# A minibinder on the sheet and loops of a Streptomyces transthyretin-like protein

The surface covered by this binder was a patch of β-strands and neighbouring loops on a Streptomyces transthyretin/hydroxyisourate hydrolase domain-containing protein. It combined exposed hydrophobic side chains with serines, histidines and arginines.

Target sequence: MSISVRVLDSTSGRPASGLAISLHTPEHGDGPSLARVRTDDAGRVDPLGPALLPRGAYRLVFATGEYFRDLGFETHYTEVILSVHYPGDAVDLHIPLFLSPFSYSTHRGSR

Starting minibinder, 87 residues: SYKQAKEILDGILEFVLEELSDFEIINLSEEYKEKILKIIQDGLDNGFTVMAVLKEISPDEYRLIIFIVNPKESFEPGVFRLRKKKN

In silico complex, binder last:
């Protein structure tokens, strides 16, 4: 069971393709990430992280500054960081992100 | 352009309905959608961009708020209301 992510780029109304996302634990702080991947053409990463992800706290780091800079947009954010609890077991944690240069939002994912 | 505004709004609505598949938009009509599209189009033509915010009102209700923004100001063309499907 795993973490999955999906990102909308509201400036285009399209999924945010090629957005770099990394997964970290609080224990390792600035250490190596558990995963570093880019969103696909559907704006999705599934799974984010290793196949056997333990229950616990994680940080998802979205390289949004790089993403918008490459598209020619100014942005207030160098990155977006979401701290989440992964319940483990038979539960998939899905994290949607609505991304804009000057705002972002997330909500409880379906399933 | 109108085409661009339509692609943006349609894409946002599609994304929301895929992420909230148990929900439906209860205030969607062709007239309301066209009203919002015209405001978005005018915003895009004047250098604004679109910003979407999905706000949970309750476990069974969300509001999708559409803004057009630039560094100095923002305007709210409209809000779509989502409610959990029955059964």

The binder's first helix lay over target L8 and F98 and formed salt bridges with target R6 and R14, while its second strand reached from target S10 to H107. All structures and effects described here came from a structure prediction model, and real binding may differ. Each trial introduced mutations into the best design so far.

## The first helix and the neighbouring strands

In trial 1, L54->Y/E56->Q left the predicted stability of the complex about the same. Tyrosine kept leucine's contacts with target F98 and H107 and added a backbone hydrogen bond to the latter. Binder Q56 lost a faint contact with target R108, and binder V16 came off target F98. The starting design was retained.

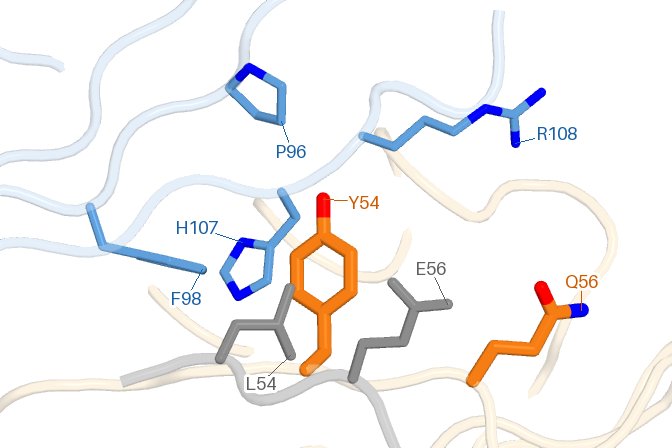
L54->Y/E56->Q near target F98, H107 and R108, with old side chains gray, new ones orange and target residues blue. Each close-up shows one of several predicted models, with close polar atoms joined by dashes; the text goes by what most predictions agree on, which may be fewer bonds.

Trial 2, V16->E/Y62->H, was predicted to destabilize the complex greatly. The original residues had rested against target F98 and H107, respectively, and the variant could not be placed reliably. Putting a carboxylate against phenylalanine was plausibly costly, though neither mutation was tested alone.

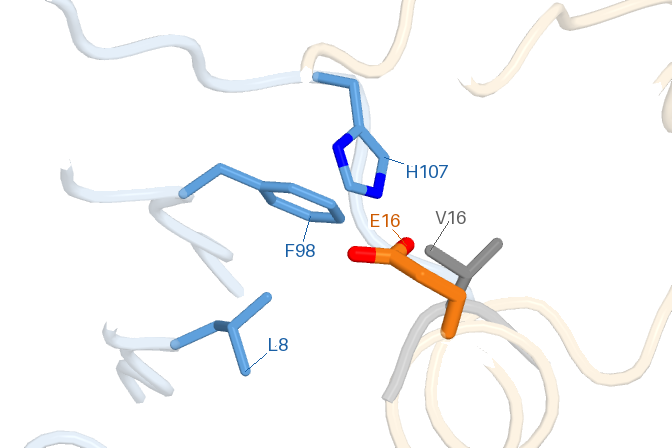
V16->E overlaid on the earlier pose, with target L8, F98 and H107.

With E19->K/L54->Y, trial 3 gave a large predicted destabilization and no dependable binding geometry. Binder E19 had formed a salt bridge with target R6 and a hydrogen bond to target H94. Since Y54 was tolerated in trial 1, reversing the charge beside that arginine was the likelier cause.

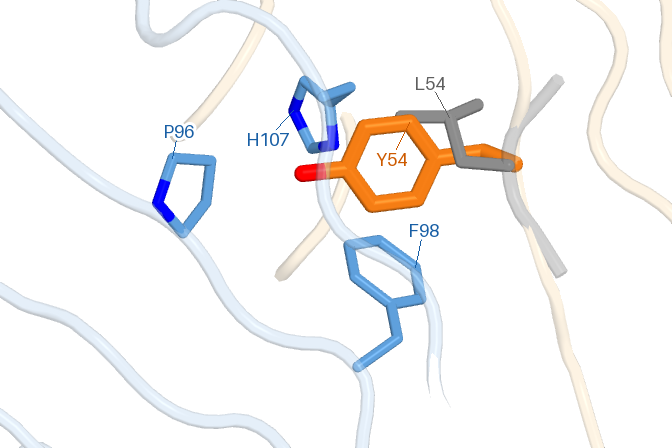
L54->Y overlaid on the earlier pose, with target P96, F98 and H107.

Trial 4 combined V16->E/E19->W and was predicted to destabilize the complex severely. The binder's position became uncertain. A hydrophobic contact with target F98 and a charge pair with target R6 had both been given up, and either could have mattered.

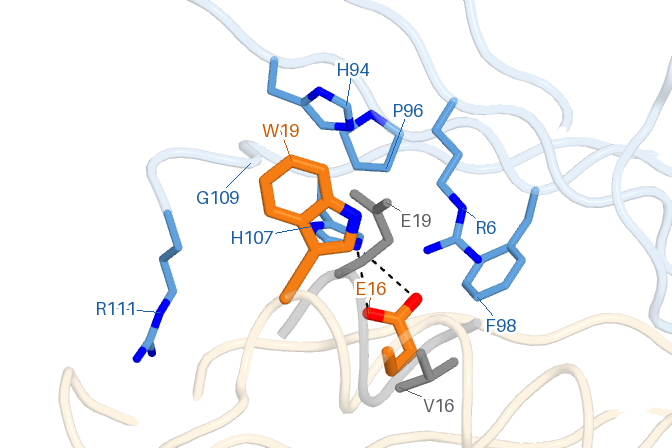
V16->E/E19->W near target R6, H94 and F98.

F15->I/E19->Q/L20->Y, in trial 5, was also strongly destabilizing in the model, which found no convincing arrangement. The binder's F15 ring had spanned target R6, V7, L8 and F98, whereas binder L20 only grazed the target. Isoleucine probably covered less of that patch, and glutamine could not replace a salt bridge.

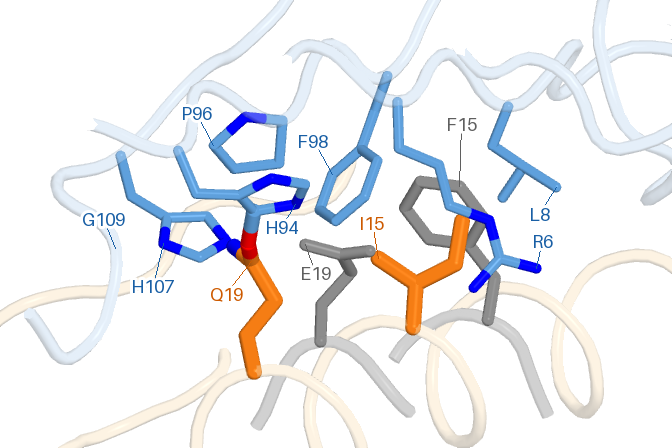
F15->I/E19->Q near target R6, L8, H94 and F98.

For trial 6, E18->Y/E19->Y/T49->M, the prediction was a far less stable complex of uncertain structure. Both glutamates that had paired with target R6 were gone, which seemed more consequential than altering binder T49's marginal contact with target F73.

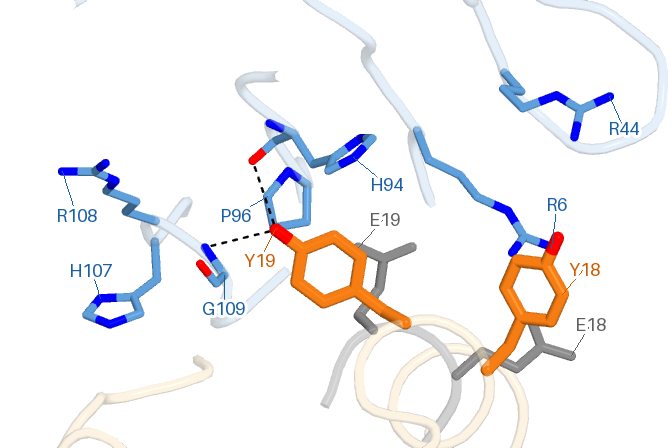
E18->Y/E19->Y near target R6, R44 and H94.

## The binder's sheet against the target's serines and loops

Trial 7, M51->A/K86->P, was predicted to stabilize the complex greatly. Methionine had pressed against target S100 and S103, which alanine only brushed, and binder A52 now met target F98 and made a backbone hydrogen bond to target S105. Removing bulk may have let the strand settle closer, although binder P86, without a lasting target contact, could have contributed indirectly. Both mutations were carried forward.

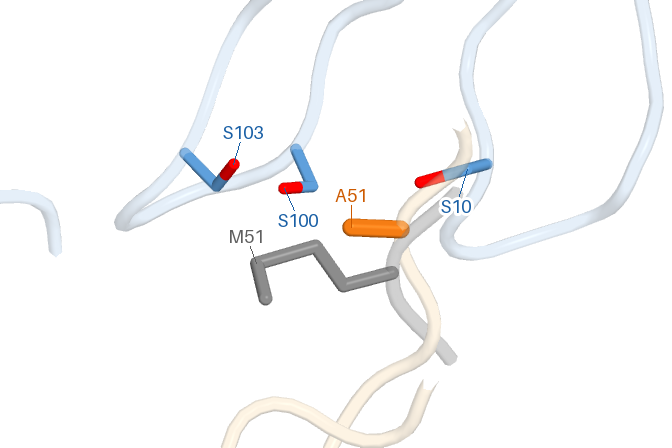
M51->A near target S10, S100 and S103.

T49->V/R83->K made no appreciable difference to predicted stability in trial 8 and was not kept. Valine sat against target F73, P101 and F102, where threonine had only skimmed the first two, while binder position 83 stayed off the interface. Extra contacts did not guarantee a gain.

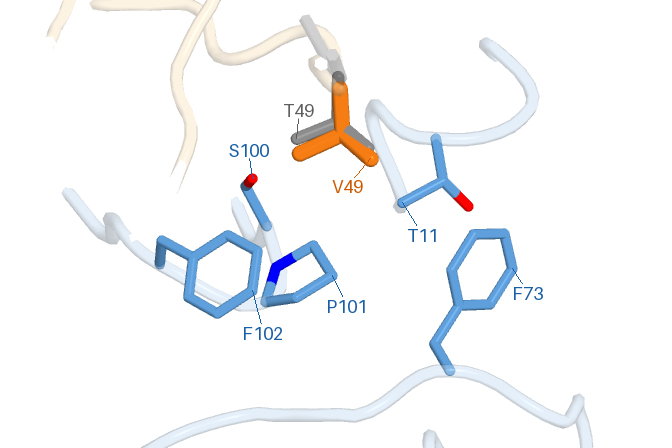
T49->V near target F73, P101 and F102.

In trial 9, A51->G/Y62->R was predicted to destabilize the complex. Glycine lost a light touch on target S103, the new arginine put positive charge near target R108, and binder L54 left target F98. Charge repulsion or a more flexible strand could explain the result.

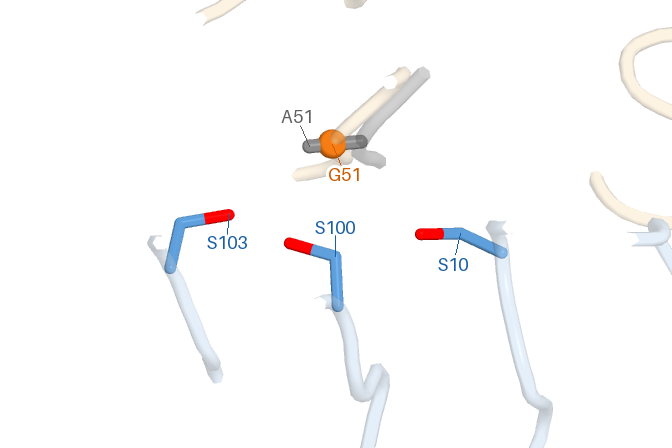
A51->G near target S10, S100 and S103.

Trial 10 introduced E56->K/F67->Y, and predicted stability fell. In the best design so far, binder E56 formed a salt bridge with target R108, and binder F67 grazed target S103. Neither replacement held a target contact, and the lost charge pair was the more obvious suspect.

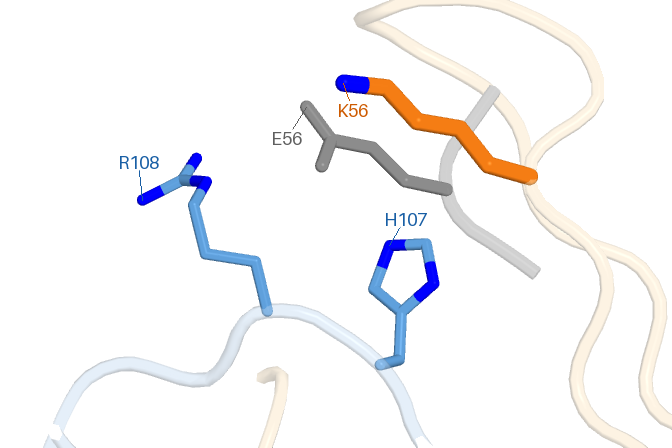
E56->K near target H107 and R108.

The model predicted that Q4->R/V69->I, trial 11, would stabilize the complex. Isoleucine, one carbon larger than valine, turned a glancing contact with target F102 into proper packing, while arginine just reached target T11. Better hydrophobic coverage was a reasonable explanation, but the mutations were not separated. Both were kept.

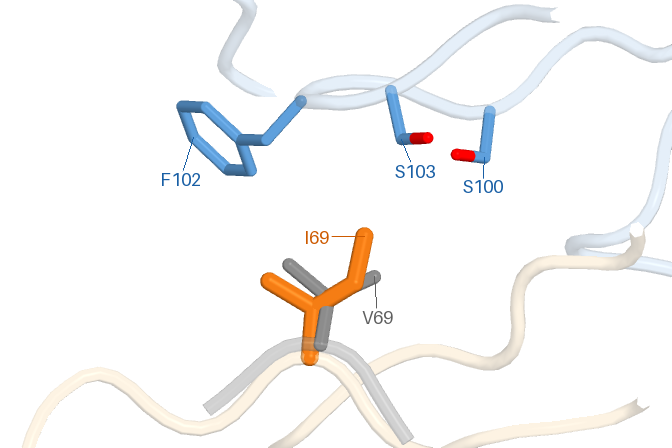
V69->I near target S100, F102 and S103.

Trial 12, E34->D/T49->V/E76->I, was predicted to stabilize the complex further and became the best design so far. Valine again engaged target F73, P101 and F102, now with target T11 too. Binder P71 gained contact with target F102, and binder V53 with target S105. Binder D34 and I76 made no steady contacts, yet given trial 8, valine could not take sole credit.

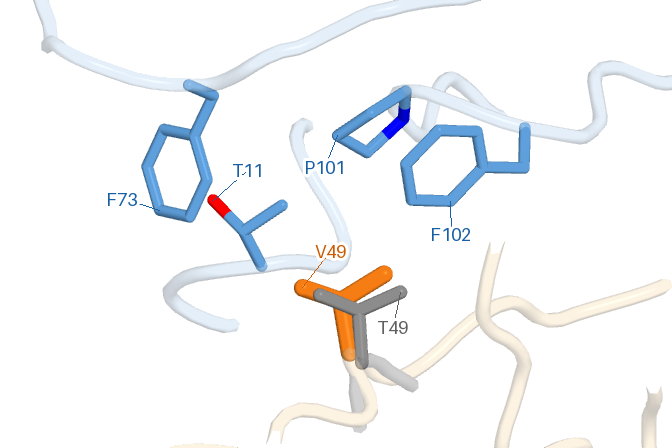
T49->V near target T11, F73, P101 and F102.

I8->M/N70->M/P71->L brought a large predicted destabilization in trial 13. Methionine preserved isoleucine's contacts with target T11 and S12, but binder positions 70 and 71 both lost target F102. Binder V49's packing shrank, and the hydrogen bond from binder A52 to target S105 vanished. Replacing asparagine and a rigid proline may have reshaped the loop.

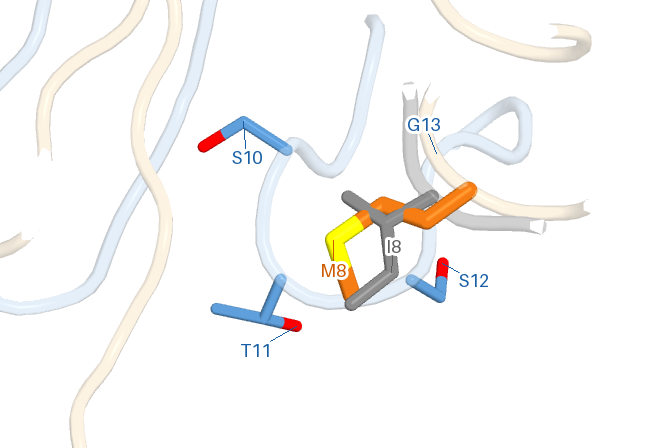
I8->M near target S10, T11 and S12.

## The patch around target R6, F98 and H107

In trial 14, E18->D/E19->S was predicted to destabilize the complex sharply. Aspartate paired with target R6 and also R44, but serine gave up glutamate's bonds to target R6 and H94. Binder L54 also lost target F98, and binder E56 its bridge to target R108. The longer acidic side chains may have held the helix in a position that suited the neighbouring strand.

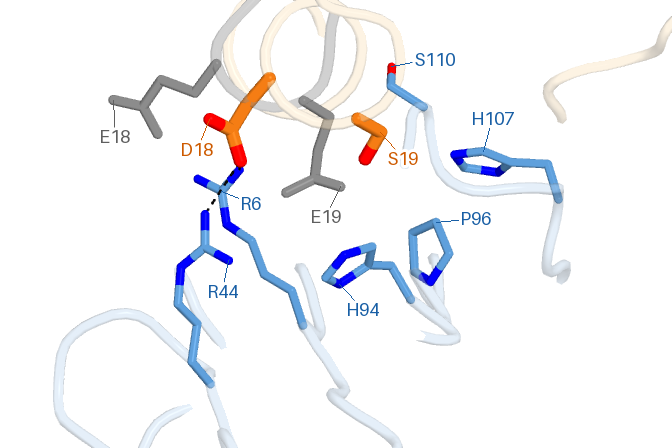
E18->D/E19->S near target R6, R44, H94 and S110.

Trial 15, I12->M/L54->T, made the modelled complex far less stable. Methionine reached beyond target L8 to S10 and F98, while threonine gained hydrogen bonds to target S105 and H107 but abandoned F98. Binder V50 lost its backbone bond to target S10. The new contacts apparently could not compensate.

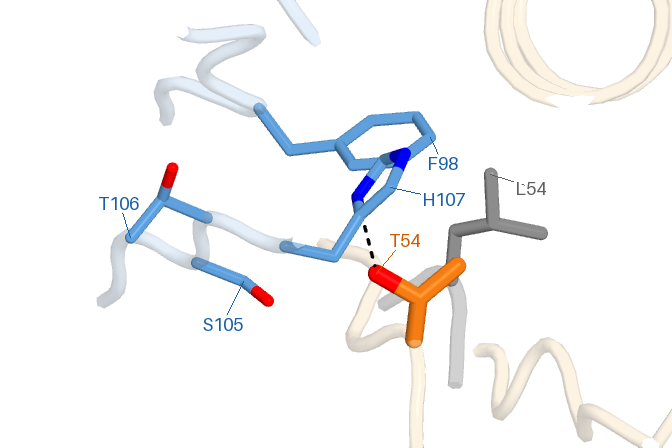
L54->T near target F98, S105 and H107.

I12->N/F15->I was predicted in trial 16 to destabilize the complex heavily, leaving no trustworthy placement. Both original residues had covered target L8. A polar amide and a smaller side chain probably left this hydrophobic patch poorly matched.

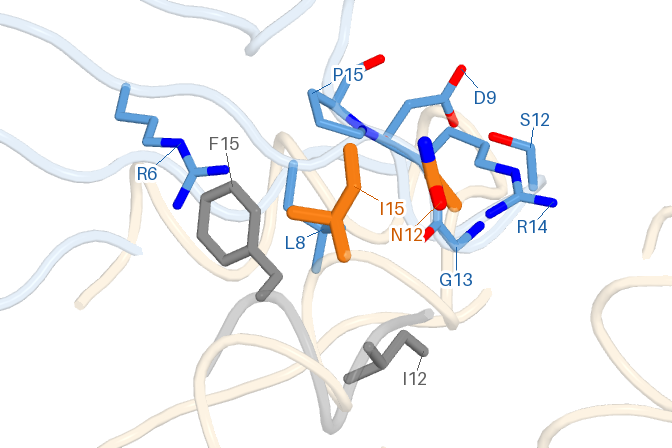
I12->N/F15->I overlaid on the earlier pose, with target R6 and L8.

With I36->M/Y62->K, trial 17 lowered predicted stability. Binder position 36 had no steady target contact before or after, and lysine lost only tyrosine's slight contact with target R108. The contacts did not explain this result well.

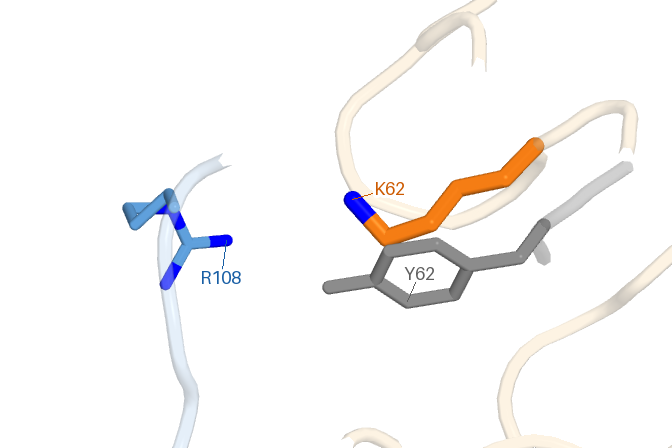
Y62->K near target R108.

Trial 18 paired G11->T/A52->E and was predicted to destabilize the complex greatly, with no reliable docking. Glycine had just touched target G13, and alanine had sat against target F98. Both sites may have lacked room, and glutamate also brought charge to a hydrophobic surface.

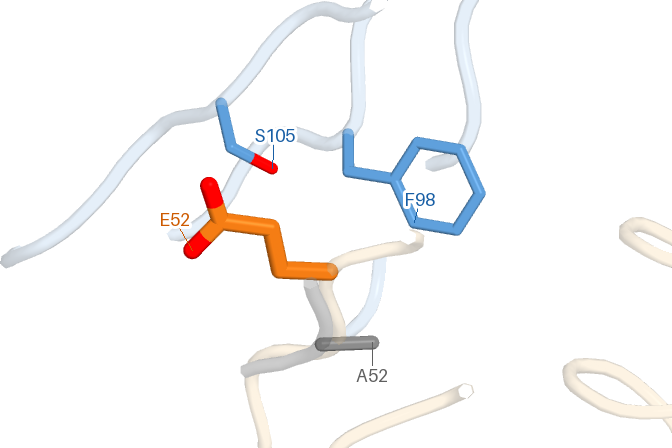
A52->E overlaid on the earlier pose, with target F98 and S105.

For A52->N/L54->H, trial 19, the model predicted a much less stable complex. Asparagine hydrogen-bonded to target S105, but neither new residue covered target F98, and histidine also lost target H107. Binder V49 slipped off target T11, F73 and P101, suggesting that the whole strand had shifted.

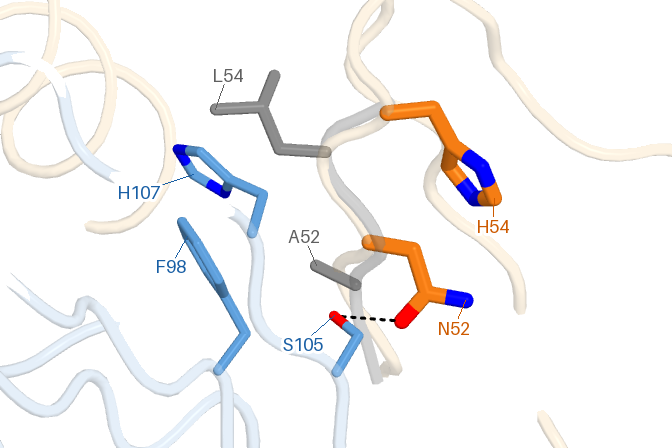
A52->N/L54->H near target F98, S105 and H107.

## The interface as a whole

The best design overall came from trial 12. It carried Q4->R/E34->D/T49->V/M51->A/V69->I/E76->I/K86->P and was predicted to form a far more stable complex than the starting design.

Final sequence: SYKRAKEILDGILEFVLEELSDFEIINLSEEYKDKILKIIQDGLDNGFVVAAVLKEISPDEYRLIIFIINPKESFIPGVFRLRKKPN

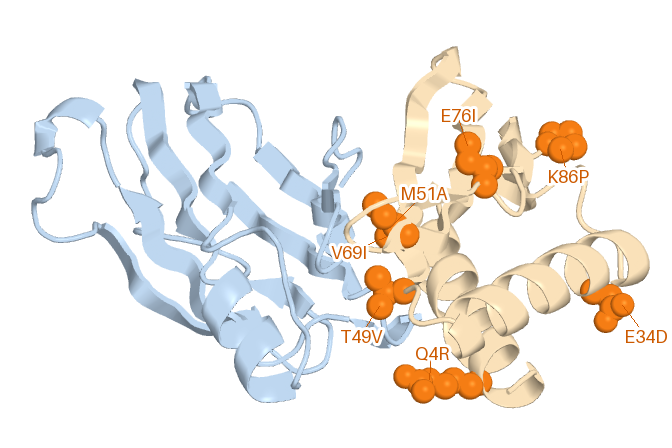
The final complex, with the target pale blue, the binder pale orange and side chains that differ from the start as orange spheres.

The predictions favored hydrophobic cover over target L8 and F98, supplied by binder I12, F15, V16, A52 and L54, with tyrosine tolerated at 54. Around that core, they favored binder glutamates facing target arginines: E18 and E19 opposite target R6, and E56 opposite target R108. The preferred second strand had a small alanine at 51 and made backbone hydrogen bonds to target S10 and S105, while binder V49, I69 and P71 gathered around target F102.

Because mutations came in groups, these preferences remained inferences. The predictions argued against polar or charged side chains over the hydrophobic patch, positive charge beside the target's arginines, bulk or glycine at binder position 51, and new contacts bought at the cost of the strand's backbone hydrogen bonds.